Designing a minibinder for Helicobacter canis acyloxyacyl hydrolase

The target is acyloxyacyl hydrolase from Helicobacter canis: MGIYADFSEKSFADVYALGFYYAQPNTFFRISGRISLELEAFLPIKPPLKRQIIFGAAQDIILPIYKSLYTGIGIGIYIRSNEGDDGRIGSAFTFGERVFAGFYHRLTHKTTIFYECIIKHYSNGNLERPNIGYNYLGLNAGVAF

The starting binder is: SENEELFIIMLAAGIIKLIREEENPQDPDVPPEERKGNKKVRKIIIKALIAFLKILLERMEEE

Folding the sequences together gives this model.
């Protein structure tokens, strides 16, 4: 299970995000994976943007780099409390894609902590307009047990 | 397995989605500066997704 906070860079969007993730490990072709249920709050800096909640599920694939350092990607599907009046994504649903790098520290044989730097993108594939999307650079921290 | 094959299909679809969004004017009202920044972020993600797709396909063939 992991808990982390995301936010968008000011050059892309004027919104911060805080997220809570429940995740379980899985395996794809002997490569480590992670499936998660995700809940994020979008916290706009400037009016007229409104706060919103995004909920969804994602699947990550994780590769080791060196010792406890790893990298990964993930894809997911999400539904928002906003039905398309935020000027960025014209639908309640959205796809999400991400790339991340992190490291872990094993505390016990069942407990591991981890930290990640992550780039996330949300967009609806041009199924509805507008589709400017959201781009986030964020930090993630959590515990797996 | 079916789950592994499904993920590969979904990953490929996600890559195609991002490429199509990059190639087409998605939002003609977007300021040029914001469009440039969005393009850079999308390219980074696309490259990473493609790299991982290649790795997964290689592992699938080892079965």
């Amino acid at each position: 299970m992991g808990i982390y906070a995301d936010f968008s860079e000011k050059s892309f969007a004027d919104v911060y995000a805080l997220g809570f993730y429940y995740a379980q490990p899985n395996t794809f072709f002997r490569i480590s994976g992670r499936i998660s249920l995700e809940l994020e709050a979008f916290l706009p800096i400037k009016p007229p943007l409104k706060r919103q909640i995004i909920f969804g599920a994602a699947q990550d694939i994780i590769l080791p780099i060196y010792k406890s350092l790893y990298t990964g990607i993930g894809i997911g599907i999400y539904i928002r409390s906003n039905e398309g009046d935020d000027g960025r994504i014209g639908s309640a649903f959205t796809f999400g894609e991400r790339v991340f790098a992190g490291f872990y520290h094993r505390l016990t044989h069942k407990t591991t902590i981890f930290y990640e730097c992550i780039i996330k993108h949300y967009s609806n594939g041009n199924l509805e307009r507008p589709n400017i999307g959201y781009n986030y650079l964020g930090l993630n921290a959590g515990v797996a047990f | 397995s079916e789950n592994e094959e499904l993920f590969i299909i979904m990953l490929a679809a996600g890559i195609i989605k991002l490429i199509r969004e990059e190639e087409n004017p998605q939002d003609p009202d977007v300021p040029p500066e914001e469009r440039k920044g969005n393009k850079k972020v999308r390219k980074i993600i696309i490259k990473a997704l493609i790299a991982f797709l290649k790795i997964l396909l290689e592992r699938m063939e080892e079965e």

Every structure and binding effect described here is computed rather than measured.

1. Should we consider the binder variant R42E+L49V+F52I a downgrade from the starting design? Result: yes, a large predicted downgrade. All three swaps fall in helix 2, where R42 lies against target H121, L49 meets target I73 and E97, and F52 covers a largely hydrophobic target patch including I61, L63 and I73. The variant cannot be placed reliably on the target. Smaller side chains may leave that patch poorly covered, though the charge reversal could also be responsible. The starting design remains the current lead.

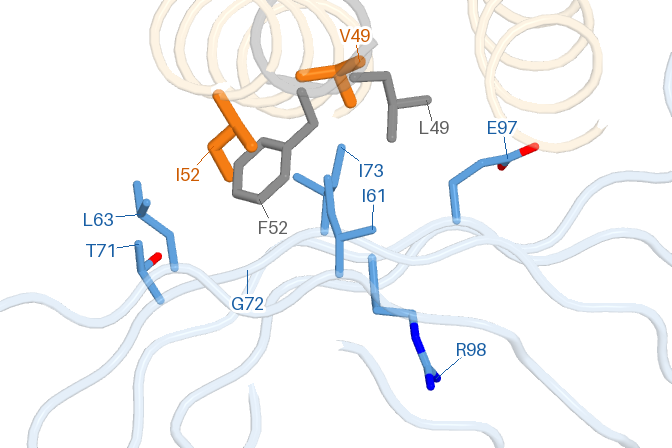
Binder swaps F52I and L49V near target I61, L63, I73 and E97, with old side chains gray, new ones orange and target residues blue. Throughout, dashed lines are the polar contacts of just the one model drawn; the discussion ignores those that don't recur across predictions.

2. With L11Y+K17R, does the binder become less sticky toward the target? Result: yes, it is predicted to be less sticky. In helix 1, Y11 keeps the leucine's contact with target I75 and also reaches I73. R17 preserves the salt bridge to target E97 but loses the lysine's hydrogen bond to target S123, and binder L49 loses contact with E97. These losses may outweigh the gains, which include a backbone hydrogen bond between binder Q26 and target N131. Neither swap is kept.

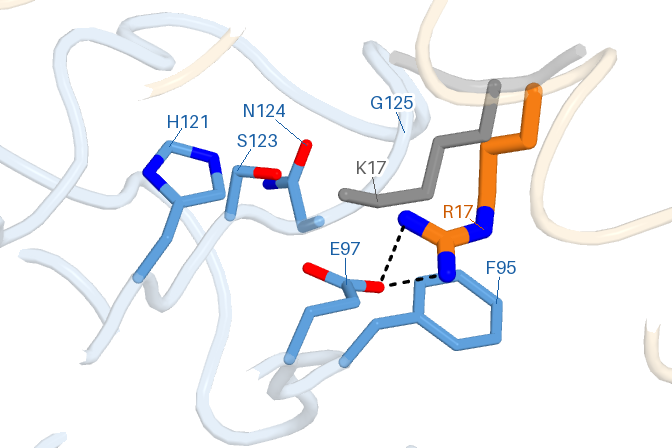
Binder swap K17R beside target F95, E97, S123 and G125.

3. True or false: L56P+E63Q binds about as well as the current lead? Result: false; it is predicted to bind worse. L56 in helix 2 only grazes the target, whereas P56 rests against target F29. At the binder's tip, Q63 gives up the glutamate's contact with that same ring. New contacts appear elsewhere, so contacts alone do not explain the decline. Proline lacks a backbone amide hydrogen and may unsettle the helix.

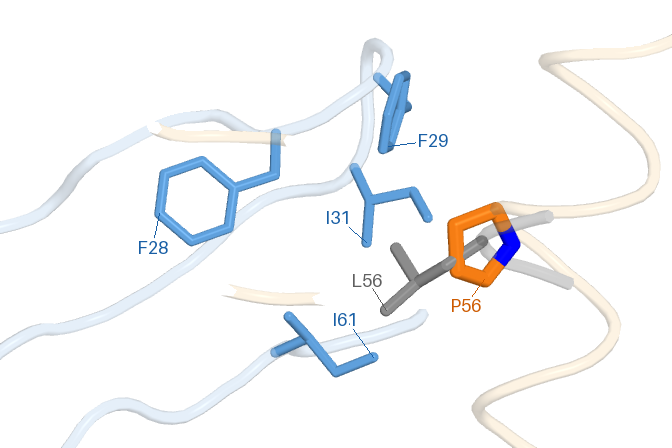
Binder swap L56P near target F28, F29 and I31.

4. Which way does binding move with Q26I+D27F+R59F? Result: sharply downward, by prediction. In the binder's connecting loop, Q26 touches target N126 and D27 touches target I132, while R59 in helix 2 lies against target F29 and I31. No dependable model of the complex emerges once all three turn hydrophobic. These sites may be partly exposed to water and better served by polar groups, but their effects cannot be separated.

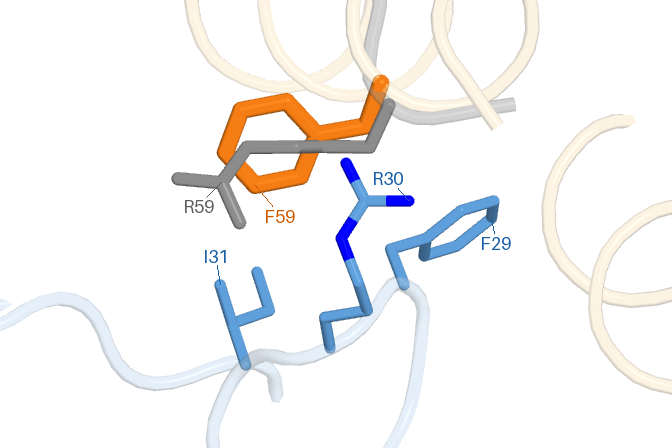
Binder swap R59F beside target F29, R30 and I31.

5. Does L18K compromise recognition of the target? Result: yes, predicted recognition is severely compromised. L18 in helix 1 sits against target E97, so a lysine might seem to offer a salt bridge, yet the variant finds no convincing fit. Binder K17 already pairs with that glutamate. A second positive charge may be costly to bury beside it, and the leucine's hydrophobic bulk is lost as well.

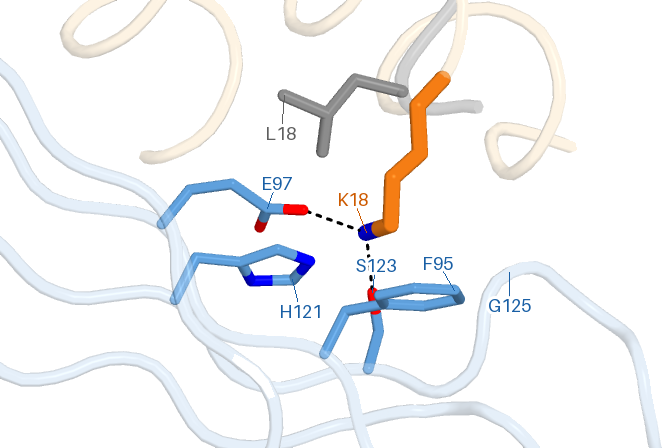
Binder swap L18K near target F95, E97 and H121.

6. Is E4N+K17T+E21H a step down from the current lead? Result: yes, a long step down in predicted binding. Near the start of helix 1, E4 hydrogen bonds to the backbone of target F29. Farther along, K17 bonds to target E97 and S123, and E21 to target S123, N131 and the G125 backbone. The variant's placement is uncertain. Threonine is short and uncharged, and histidine cannot mimic a carboxylate, so damage to this polar network is a plausible cause.

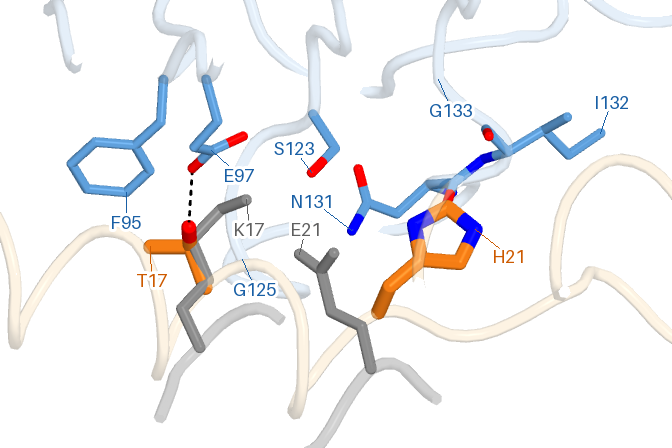
Binder swaps E21H and K17T near target E97, S123, G125 and N131.

7. Does E4L+L18Y+E21T loosen the binder's grip? Result: yes, the predicted grip is far weaker. These helix 1 swaps leave no trustworthy arrangement to inspect, so we must reason from the old contacts. The L4 side chain cannot hydrogen bond to the target F29 backbone, Y18 may crowd the space by target E97, and T21 is probably too short to bridge target S123 and N131. Any of these could contribute.

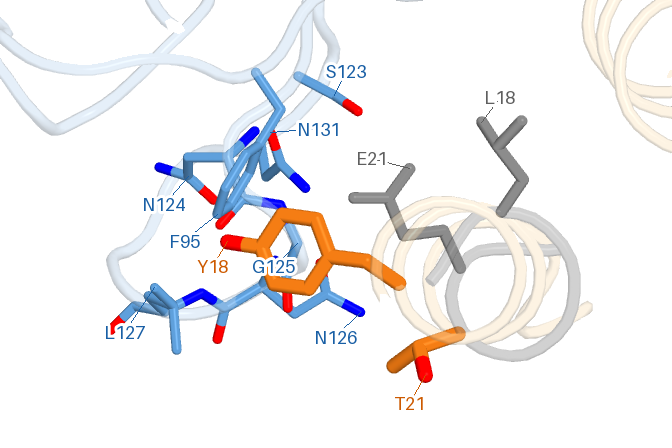
Binder swaps L18Y and E21T, overlaid on the earlier design's pose, near target F95, S123, G125 and N131.

8. E21G+L56E+E63A and the current lead bind about equally: true or false? Result: false; computed binding is much worse. Glycine removes the helix 1 side chain that bonds to target S123, G125 and N131. E56 puts a charge on helix 2 near hydrophobic target F28, F29 and I31, and A63 shortens the terminal residue that leans on F29. Each could hurt, and the modelled complex is too uncertain to say which does.

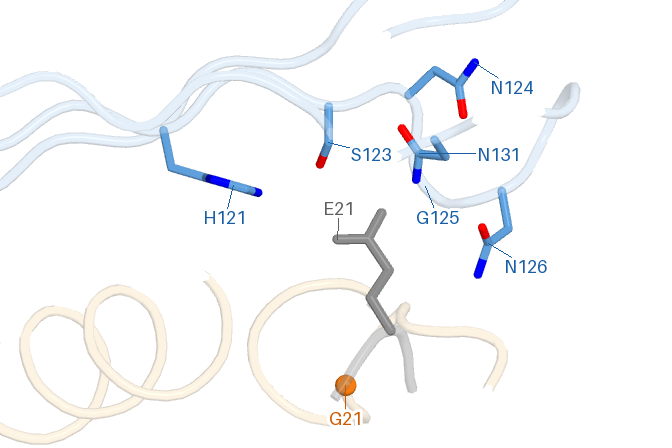
Binder swap E21G beside target S123, G125 and N131.

9. In which direction does E21N+I45Y take binding? Result: steeply downward in the prediction. Asparagine can still form hydrogen bonds, but has less reach toward target S123 and N131 than glutamate. I45 in helix 2 fits against target I119 and H121, where tyrosine may be too bulky. The variant has no well-defined binding position. Every replacement of E21 so far accompanies a large loss, which suggests it matters, although it never changes alone.

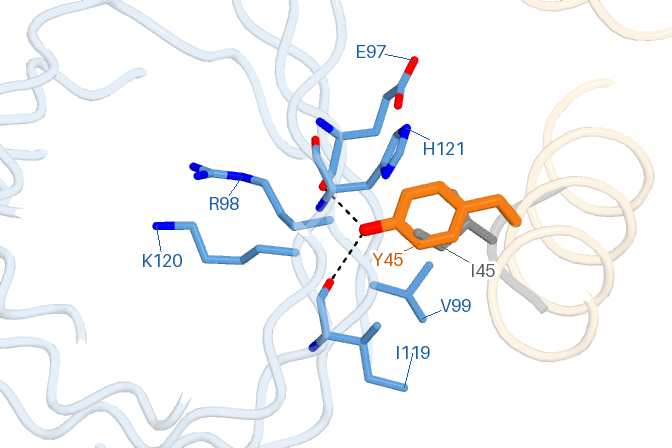
Binder swap I45Y near target V99, I119 and H121.

10. Does N3P+G14H impair recognition of the target? Result: no, predicted recognition improves. Position 3 of helix 1 only brushes target F28 before and after. G14 hardly reaches target E97, but H14 hydrogen bonds to it and settles against target I75 and F95. Histidine appears to fill a vacant spot with a ring suited to both polar and nonpolar neighbors, though its effect is not isolated from the proline's. Both swaps enter the current lead.

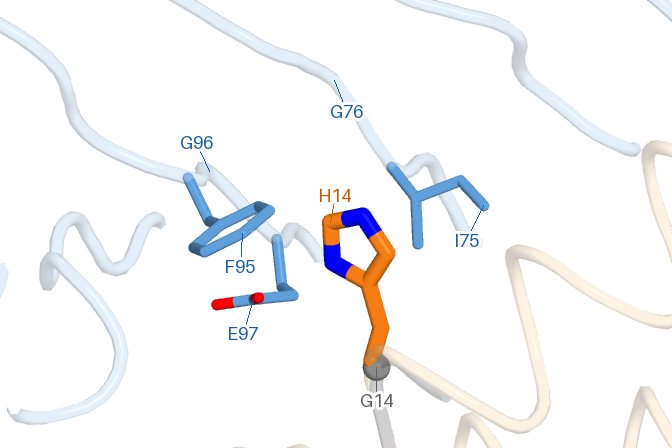
Binder swap G14H beside target I75, F95 and E97.

11. Should G37F count as a downgrade from the current lead? Result: no, it is a predicted upgrade. G37 in helix 2 makes no consistent contact with the target, whereas F37 lies against target K10, F12 and N135. The ring probably helps by covering unused surface next to an aromatic partner, and replacing a flexible glycine may also steady the helix. The swap is carried forward.

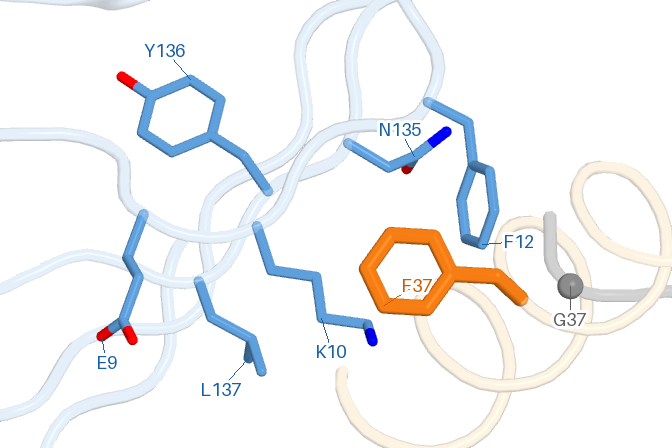
Binder swap G37F beside target K10, F12 and N135.

12. Is the binder less sticky with E4N+M60R+E63Q? Result: no, it is predicted to be stickier. N4 in helix 1 stays against target F28 and F29 but loses the hydrogen bond to the F29 backbone. R60 in helix 2 touches target F29, as methionine does. Terminal E63, which in the current lead forms a salt bridge with target R30, becomes a glutamine resting on F29. These contacts do not explain the gain, and the more positive overall charge is only a possible reason. All three swaps are kept, including E4N, which trial 6 discards in different company.

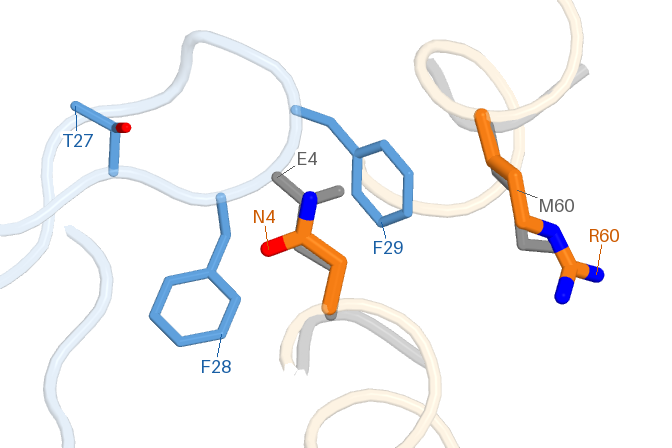
Binder swaps E4N and M60R near target T27, F28 and F29.

13. True or false: M10A leaves binding about where it is? Result: false; predicted binding is far worse. M10 in helix 1 only skims target I75, and A10 has no lasting contact. Yet the binder shifts: its N4 leaves target F28 and F29, its F7 leaves F28, and its E5 moves onto both rings. Methionine may support the way the helix sits, a role that its sparse contact would conceal. M10 stays.

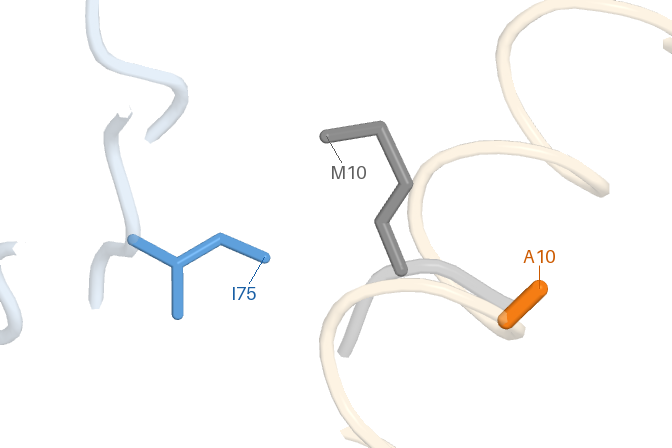
Binder swap M10A near target I75.

14. Where does binding go with F37E+L56Y? Result: downward, according to the prediction. Both sites are in helix 2. F37 lies against target F12 and N135, while E37 scarcely reaches F12. Y56 keeps the leucine's contact with target I31 and adds F29, but binder I8 loses its own contact with F29. Removing the ring at 37 is a likely cost given trial 11, although the tyrosine may contribute too.

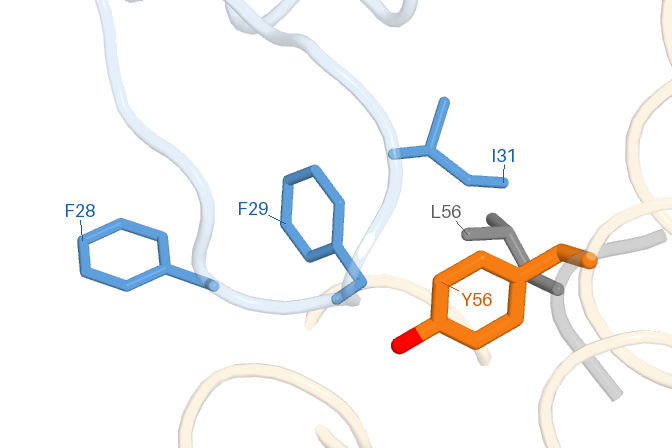
Binder swap L56Y beside target F28, F29 and I31.

15. Does N4W weaken recognition of the target? Result: yes, predicted recognition is weaker. At the start of helix 1, tryptophan touches target F28 and F29 just as asparagine does, so the contacts offer no clear explanation. The large ring may be awkward to accommodate here; aromatic neighbors do not guarantee that another aromatic will help. N4 stays.

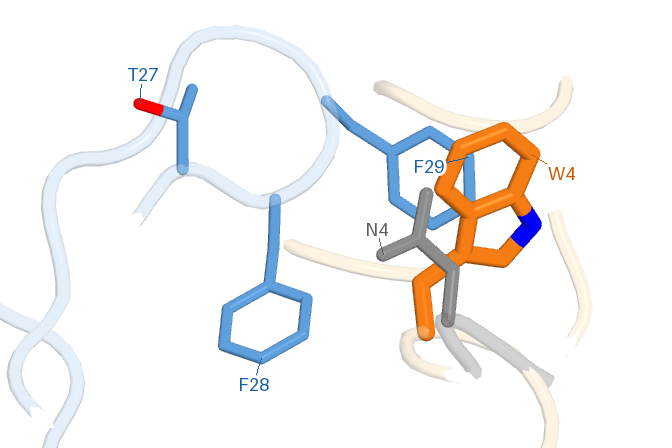
Binder swap N4W near target T27, F28 and F29.

16. Would we call F7L a downgrade from the current lead? Result: no, it is predicted to be essentially a lateral move. F7 in helix 1 touches target F28, Q59, I61 and I75. Leucine retains only F28 and I61, while binder N4 gains a hydrogen bond to the target F29 backbone. A smaller hydrophobic side chain seems sufficient here, but it brings no advantage and is not adopted.

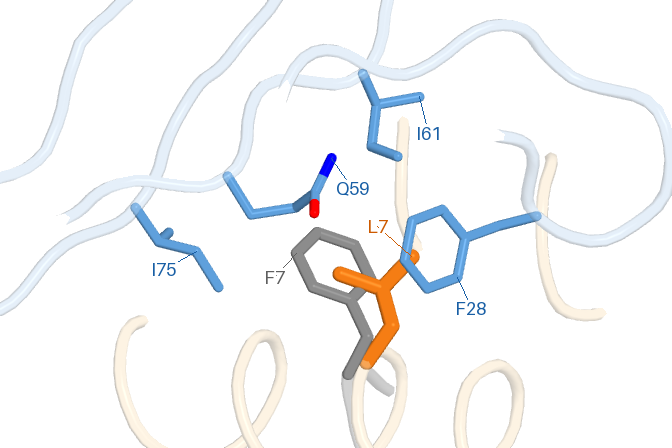
Binder swap F7L beside target F28, Q59, I61 and I75.

The best design overall carries N3P+E4N+G14H+G37F+M60R+E63Q. Its interface is modelled with confidence, and it is predicted to bind far better than the start: SEPNELFIIMLAAHIIKLIREEENPQDPDVPPEERKFNKKVRKIIIKALIAFLKILLERREEQ

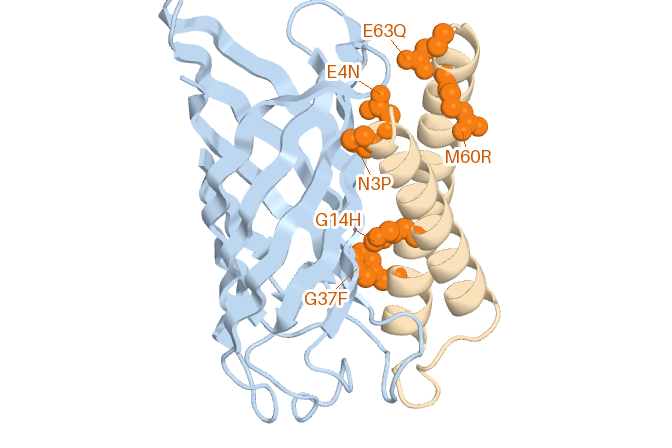
The whole final complex, with the target pale blue, the binder pale orange and side chains that differ from the start as orange spheres.

What, then, does this target want from a binder? Along helix 1, the predictions favor a polar network: binder H14 and K17 engage target E97, while K17 and E21 hydrogen bond to target S123 and E21 extends to the target loop at G125 and N131. Around this network they favor hydrophobic support, with phenylalanine or leucine at binder position 7, methionine at 10 and leucine at 18.

Along helix 2, they favor an aromatic ring at position 37 against target F12 and N135. Binder I45, L49 and F52 cover the target's strands around I61, L63, I73, V99 and I119, although the evidence for keeping them, as for K17 and E21, comes from combined swaps. Near target F29, binder N4, R60 and Q63 are favored as a group.

The clearest things to avoid in the binder are lysine at 18, alanine at 10 and tryptophan at 4, each of which lowers predicted binding alone. With less certainty, the predictions also argue against replacing E21, shrinking L49 and F52, making loop positions 26 and 27 hydrophobic, or putting proline, glutamate or tyrosine at 56. They favor adding side chains where a helical glycine faces open target surface, while leaving the existing polar network intact.